The antibody Fv covered a surface of helices, loops and a short stretch of strand, bearing acidic, polar and some hydrophobic side chains. The target was a VapC family toxin from a type II toxin-antitoxin system of Bacteroidota. All structures and binding effects were computed, not measured, and may be mistaken.

Target sequence: MDLLLDTHVLLWYISGNSLIPSKLIQTINDETNKCFISIASIWEIVIKLSLNKLEIKGGFNTIEDFLENNDFELLPIDFEHSKRLLNLELIHRDPFDRMIIVQAQAGNMTIISKDAYFKDYNIQVLW

Starting Fv: VH: EVQLVESGGGLIQPGGSLRLSCAASGLTVRNYAMHWVRQAPGKGLEWVSVLSTAGKTNYADSVKGRFTISRNNSKNTLYLQMNSLRAEDTAIYYCARNRGIALSSWGQGTLVTVSS VL: DIQMTQSPSSVSASVGDRVTITCRASQGVGRHVAWYQQKPGKAPQLLIYAASFLQSGVPPRFSGSGSGTDFTLTITSLQPEDFASYYCQQSYNPTRLTFGGGTKVEIK

A model of the two together, with the target as the first chain:
Amino acid sequence: MDLLLDTHVLLWYISGNSLIPSKLIQTINDETNKCFISIASIWEIVIKLSLNKLEIKGGFNTIEDFLENNDFELLPIDFEHSKRLLNLELIHRDPFDRMIIVQAQAGNMTIISKDAYFKDYNIQVLW
Amino acid sequence: EVQLVESGGGLIQPGGSLRLSCAASGLTVRNYAMHWVRQAPGKGLEWVSVLSTAGKTNYADSVKGRFTISRNNSKNTLYLQMNSLRAEDTAIYYCARNRGIALSSWGQGTLVTVSS
Amino acid sequence: DIQMTQSPSSVSASVGDRVTITCRASQGVGRHVAWYQQKPGKAPQLLIYAASFLQSGVPPRFSGSGSGTDFTLTITSLQPEDFASYYCQQSYNPTRLTFGGGTKVEIK
Repeated sequence: MDLLLDTHVLLWYISGNSLIPSKLIQTINDETNKCFISIASIWEIVIKLSLNKLEIKGGFNTIEDFLENNDFELLPIDFEHSKRLLNLELIHRDPFDRMIIVQAQAGNMTIISKDAYFKDYNIQVLW
Repeated sequence: EVQLVESGGGLIQPGGSLRLSCAASGLTVRNYAMHWVRQAPGKGLEWVSVLSTAGKTNYADSVKGRFTISRNNSKNTLYLQMNSLRAEDTAIYYCARNRGIALSSWGQGTLVTVSS
Repeated sequence: DIQMTQSPSSVSASVGDRVTITCRASQGVGRHVAWYQQKPGKAPQLLIYAASFLQSGVPPRFSGSGSGTDFTLTITSLQPEDFASYYCQQSYNPTRLTFGGGTKVEIK
């Protein structure tokens, strides 16, 4: 499976937090699965850091080191994603989550998220 | 099935050079952080180097400036260029693939002996 | 570098014994600790990842625990194939991995 982690799951995974269910840790670590992070999640993190709504031990740059050394692929936003976003039903208003949804649709990816709103879209969600 | 096969070890005099190879199958080397880990005879495991998916390199202090980690994507092969070899570099050298925040796959190792 | 202090360095045990190996990190590493088994003359093999998760194919008599600085590997009923060396390793700093000194589990 191609797995796209949402922003909260990324942060929990980096810190080694136990908030991710054990079954999902096993799924993320399964060698048959490929893991992705949206640049939209990185942008959301930057915003939260600049507003003092988030702290990351070791600072922002530790995220880049983690991704590059732990086989996560970082997804850029392209024009096709923007076209899909234009037509995405306005069920959920968070712009970062909406980009994650369209990227998962375009790439036929399964989203890893606790957020119930993702299930309202035509995408596979695991929690 | 993931397989990592090291080669290029041997007997070399101090000050010499060797290049180790790690041929991979069942994975694409470019997609993972790849590591070298060594083990001196009768001793524990010592981390040597990593090559990230972005091509960034990091080295243990004991080898920095003398060893260079690299890959050839078309051959799906990881390398360790070892220069200015010393007696304390004598070890079995393993290549390993990082997956799930652990070294999940290991080769069988290649022996490097540095002796005058 | 993050130092991993592993103890004991060796243990003599009999088949059926419970064996406990500990590992202490010099700073908090979350749950980013792995355990490896190395049989004589063989390459290391991943045993435990993320402090407590068994790698596929690892028997349930192995268990791992801990977070932060203190970690434990337990073998609840030692088998003949378990006589090996065991290493902890932190991946909290993925650009500079470090191993514990190892624990040799020997036949009594």

Numbering runs sequentially along each chain. Each step was compared with the reference, the best design up to that point.

## Step 1: heavy 54, 97 and 99

The heavy edits were A to K at position 54, R to Q at position 97 and R to I at position 99. A54 had rested against target E68, and R97 had formed a salt bridge with target E31. R99 had paired with target D71 and hydrogen-bonded to the target backbone at I28, D30 and N33.

Predicted binding after these edits was much weaker. No reliable pose emerged. Removing the arginines from an acidic patch was a plausible cause, though the lysine could also have contributed.

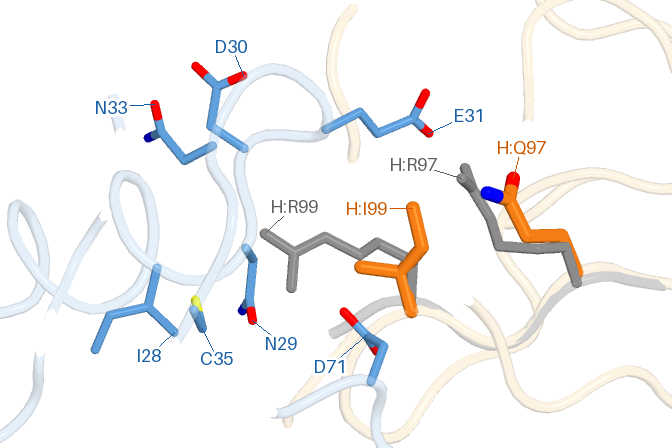
Heavy R99I and R97Q overlaid on the earlier pose near target E31 and D71, with old side chains gray, new ones orange and target residues blue. In every panel, a dashed line is a polar contact in that particular model; a bond that most other predictions lack is treated as absent in the text.

## Step 2: heavy 101, light 32 and 94

The edits were I to F at heavy position 101, H to T at light position 32 and P to Q at light position 94. I101 had lain against target Y13 and F66, H32 had hydrogen-bonded to the target I14 backbone, and P94 had touched target N69.

With these edits, affinity was expected to fall sharply. F101 additionally reached target I14 and Q94 bonded to target N70, but T32 only grazed the target. Its lost backbone bond may have mattered.

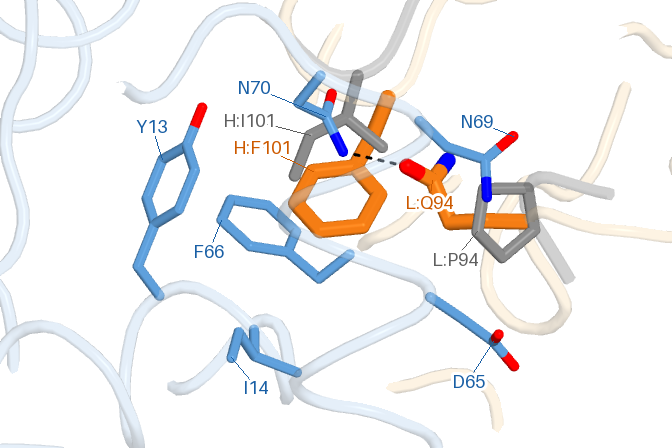
Heavy I101F and light P94Q beside target Y13, I14, F66, N69 and N70.

## Step 3: light 32 and 94

The light edits were H to Q at position 32 and P to L at position 94, replacing the partners of the target I14 backbone and target N69.

The variant was modelled as a compromised binder. Q32 kept the backbone bond, and L94 touched target F66 and N69. However, heavy R99 lost its salt bridge to target D71, and heavy I101 left target Y13. Replacing the rigid proline may have disturbed the neighbouring loops.

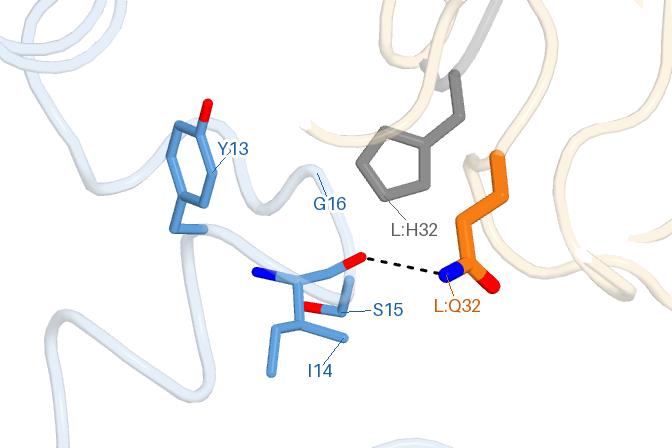
Light H32Q beside target Y13, I14, S15 and G16.

## Step 4: heavy 98, 99 and 100

The heavy edits were N to F at position 98, R to S at position 99 and G to R at position 100. N98 had hydrogen-bonded to target N69 and N70, R99 had held the site around target D71, and G100 had made only glancing contact.

The computed verdict was roughly neutral for binding. R100 took over the backbone bonds and salt bridge of R99, S99 bonded to target E31 and D71, and F98 lay against target N69 and N70. Apparently either position could supply the arginine.

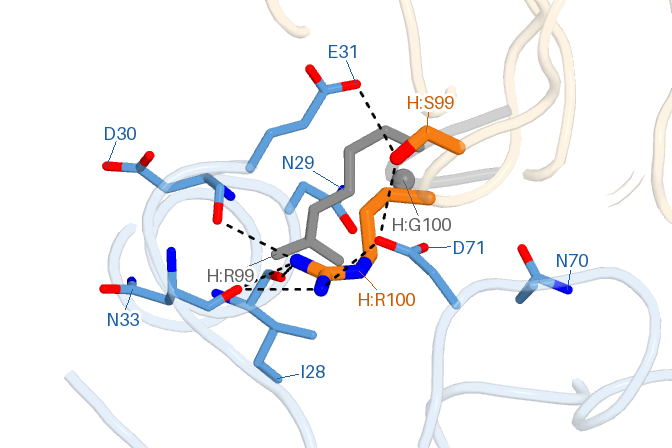
Heavy G100R and R99S near target I28, D30, E31, N33 and D71.

## Step 5: heavy 98 and 104, light 29

The edits were N to F at heavy position 98, S to R at heavy position 104 and V to I at light position 29. Only N98 had made steady contact, with target N69 and N70.

Predicted binding was, tentatively, unchanged. R104 formed a salt bridge with target E31, and F98 traded hydrogen bonds for packing. Heavy I101 lost target Y13, so gains and losses may have cancelled.

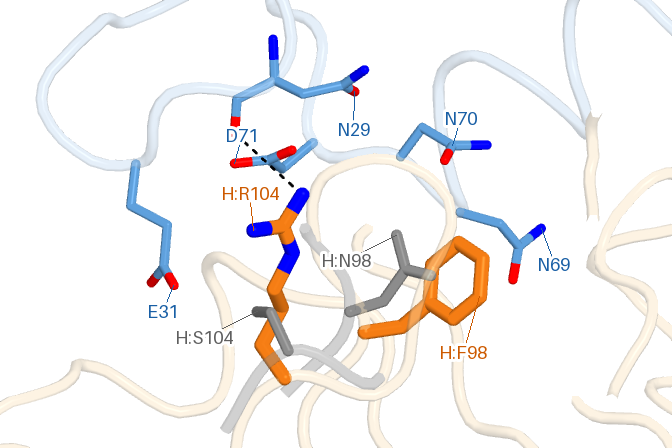
Heavy N98F and S104R near target N29, E31, N69 and N70.

## Step 6: heavy 31 and 52, light 95

The edits were N to R at heavy position 31, S to D at heavy position 52 and T to I at light position 95. N31 had brushed target D71, while S52 and T95 had rested on target E68 and D65, respectively.

Modelled binding afterwards was about the same. R31 remained peripheral and I95 kept its contact. D52 brought a negative charge close to target E68, a repulsion that nearby heavy K56 perhaps softened.

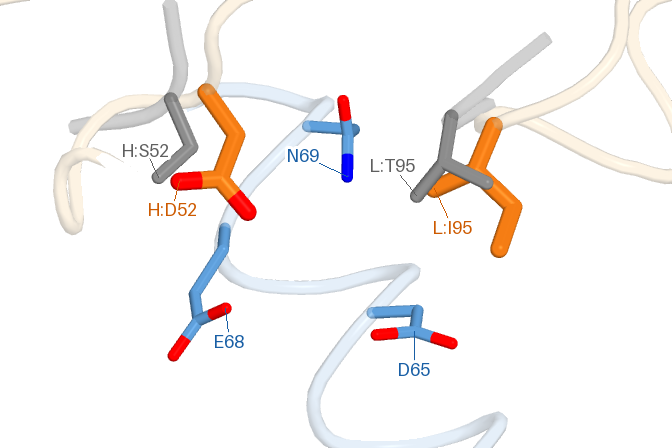
Heavy S52D and light T95I near target D65, E68 and N69.

## Step 7: heavy 33 and light 94

The edits were A to R at heavy position 33 and P to E at light position 94. Both old residues had sat against target N69.

Affinity was predicted to drop steeply, and no dependable pose was found. Arginine may have been too bulky, or glutamate unwelcome near target D65.

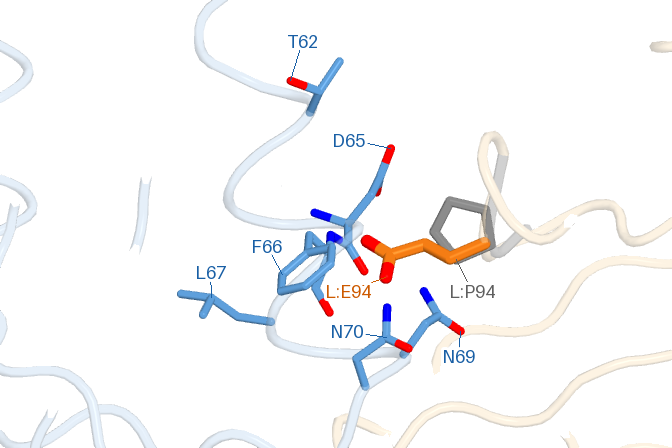
Light P94E overlaid on the earlier pose near target D65, F66, N69 and N70.

## Step 8: heavy 52, light 49 and 94

The edits were S to Y at heavy position 52, Y to E at light position 49 and P to I at light position 94. The old residues had touched target E68, N29 and N69, respectively.

The variant behaved as a severely compromised binder in the prediction. Without a trustworthy pose, the cause stayed open. Every variant lacking light P94 had fared worse, though each carried other edits.

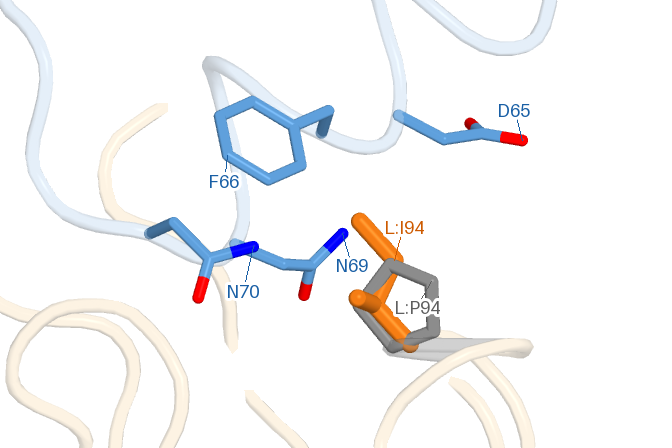
Light P94I overlaid on the earlier pose near target D65, F66, N69 and N70.

## Step 9: heavy 98, 100 and 104

The heavy edits were N to F at position 98, G to R at position 100 and S to R at position 104. N98 had bonded to target N69 and N70, while the others had made little or no contact.

The computed verdict was stabilizing for binding, and this variant became the reference. R100 paired with target D71 and bonded to the target backbone at I28, N33, N70 and D71. R104 bonded to target N29, F98 touched target N69, and heavy R99 gained a salt bridge with target E31. Each edit had appeared in a neutral variant, so the benefit probably came from their combination on this acidic patch.

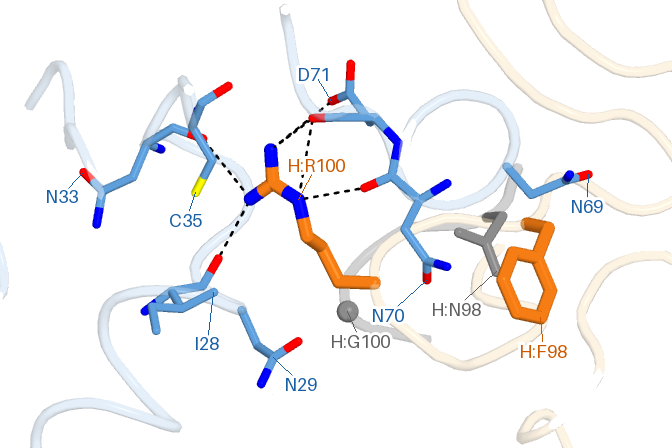
Heavy G100R and N98F near target I28, N33, N69, N70 and D71.

## Step 10: heavy 99 and light 32

The edits were R to S at heavy position 99 and H to N at light position 32. In the reference, R99 had formed salt bridges with target E31 and D71, and H32 had bonded to the target backbone at Y13, I14 and G16.

Predicted binding was improved, and both edits were carried forward. S99 hydrogen-bonded to the same acids, N32 kept the target I14 bond, and heavy R104 settled against target E31. With R100 present, serine may have relieved crowding between arginines, although neither edit was tested alone.

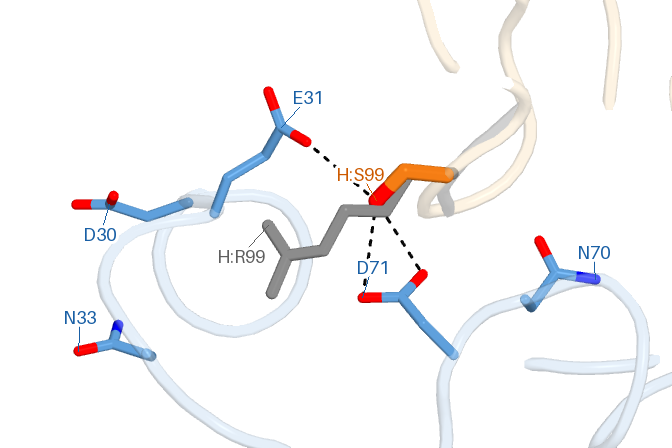
Heavy R99S near target D30, E31, N33 and D71.

## Step 11: heavy 28 and light 29

The edits were T to L at heavy position 28 and V to I at light position 29. T28 had lacked steady contact, and V29 had skimmed target S15.

Computed binding after these edits was about the same. Neither new side chain engaged the target further, probably because both lay at the margin.

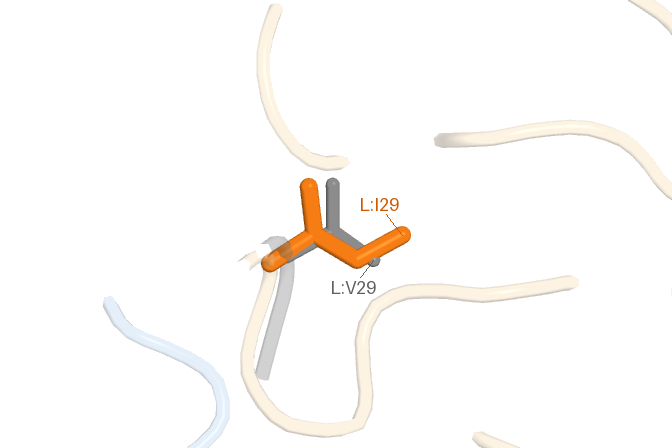
Light V29I, with no target residue close enough to be drawn.

## Step 12: light 29 and 91

The light edits were V to I at position 29, beside target S15, and S to G at position 91, which had no lasting target contact.

Affinity was expected to stay put. Neither position gained a partner, and heavy F98 and R100 shed some contacts without evident cost.

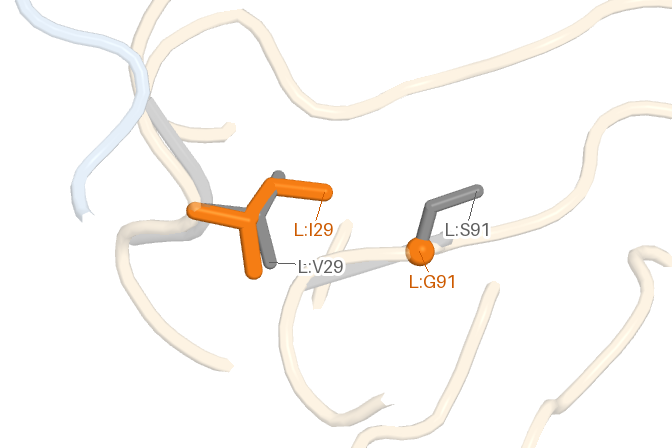
Light V29I and S91G, with no target residue near enough to show.

## Step 13: heavy 103, light 29 and 49

The edits were L to F at heavy position 103, V to I at light position 29 and Y to D at light position 49. L103 had made no steady contact, V29 had grazed target S15, and framework Y49 had leaned on target N29.

The variant was modelled as an improved binder and became the reference. D49 added a hydrogen bond to target N29, whose amide suits a short carboxylate partner. Heavy R100 gained bonds to the target N70 backbone, and light P94 reached target F66. F103 and I29 gained no contacts, but an indirect contribution remained possible.

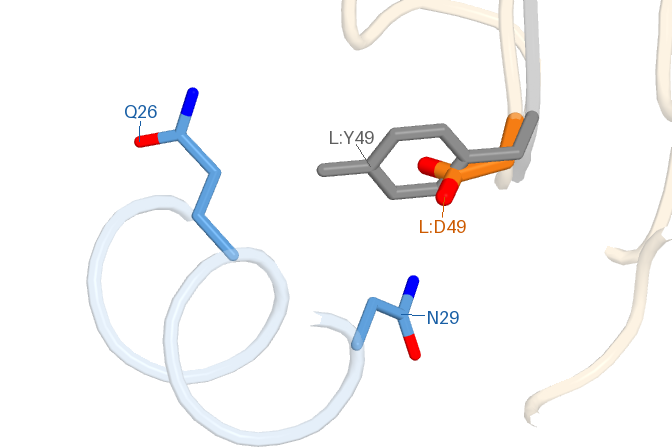
Light Y49D beside target Q26 and N29.

## Step 14: heavy 98, 100 and 101

The heavy edits were F to Y at position 98, R to K at position 100 and I to N at position 101. F98 had by then only brushed target N69 and N70. R100 had held target D71 and the nearby backbone, and I101 had lain against target Y13 and F66.

The predicted verdict was about neutral for binding. K100 lost the salt bridge but still bonded to the target backbone at I28 and N33, and Y98 stayed marginal. N101 exchanged hydrophobic packing for a side-chain bond to target N70, which may have compensated.

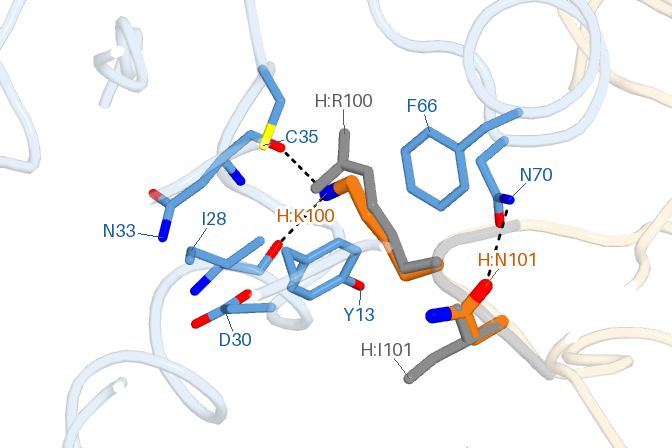
Heavy R100K and I101N near target Y13, I28, N33, F66 and N70.

## Step 15: heavy 32, 33 and 100

The heavy edits were Y to F at position 32, A to S at position 33 and R to K at position 100. Y32 had touched target D71, A33 had touched target N69, and R100 had bridged target D71 and the backbone around it.

Modelled binding was, tentatively, unchanged. F32 kept its packing, and the small S33 added a hydrogen bond to target N69. K100 again reached the target I28 backbone without a salt bridge, suggesting that a long cationic side chain sufficed.

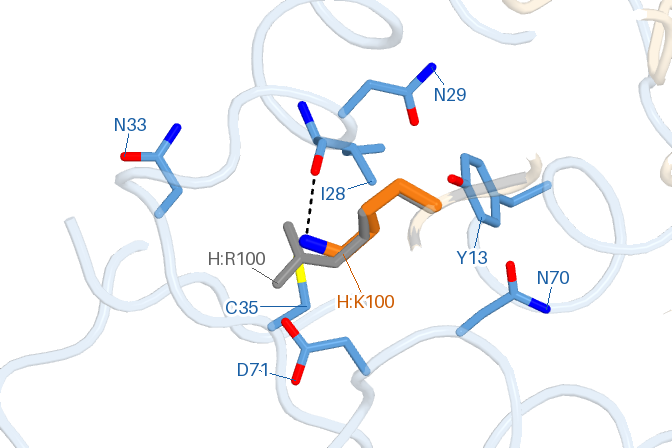
Heavy R100K near target I28, N29, C35, N70 and D71.

## Step 16: heavy 56, 97 and 100

The heavy edits were K to D at position 56, R to H at position 97 and R to H at position 100. K56 had formed salt bridges with target E64 and E68, R97 with target E31, and R100 with target D71.

Predicted binding after these edits was much weaker. All those salt bridges disappeared, D56 faced the like charge of target E68, and H97 hardly reached target E31. Stripping positive charge from an acidic interface was the likely cause, though no single edit could be blamed.

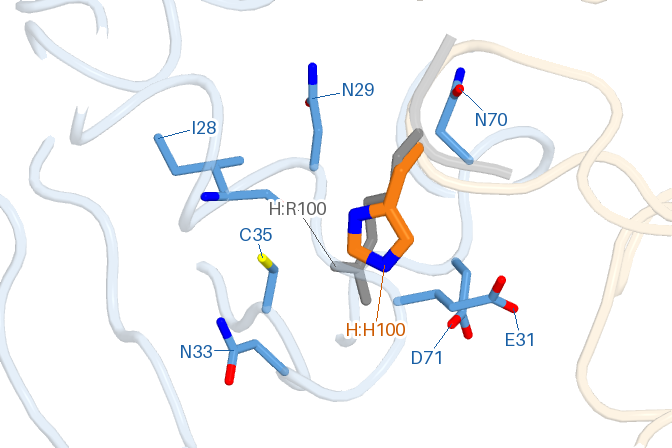
Heavy R100H near target I28, N29, C35, N70 and D71.

## The final design

The step 13 variant was the best overall, with a confidently modelled interface and predicted binding far better than the start. It carried heavy N98F, R99S, G100R, L103F and S104R, and light V29I, H32N and Y49D.

Final Fv: VH: EVQLVESGGGLIQPGGSLRLSCAASGLTVRNYAMHWVRQAPGKGLEWVSVLSTAGKTNYADSVKGRFTISRNNSKNTLYLQMNSLRAEDTAIYYCARFSRIAFRSWGQGTLVTVSS VL: DIQMTQSPSSVSASVGDRVTITCRASQGIGRNVAWYQQKPGKAPQLLIDAASFLQSGVPPRFSGSGSGTDFTLTITSLQPEDFASYYCQQSYNPTRLTFGGGTKVEIK

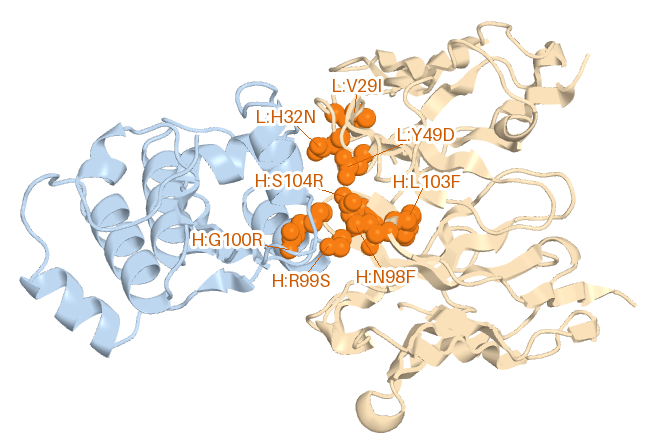
The final complex, with the target pale blue, the binder pale orange and side chains that differ from the start as orange spheres.

The predictions favored long positive side chains facing the target's acids: heavy K56 at E64 and E68, heavy R97 and R104 near E31, and heavy R100 near D71 and the backbone of I28 and N33. Lysine was tolerated at heavy 100. With arginine there, a small polar residue suited heavy 99.

They also favored short hydrogen-bonding residues at light 32, for the target I14 backbone, and at light 49, for target N29. Heavy A33 or S33 and light P94 fitted against target N69. Heavy I101 covered target Y13 and F66, although asparagine was tolerated.

On this evidence, drawn entirely from combined edits, the predictions argued against removing several positive charges, placing bulky residues at heavy 33 or 52, and replacing light P94.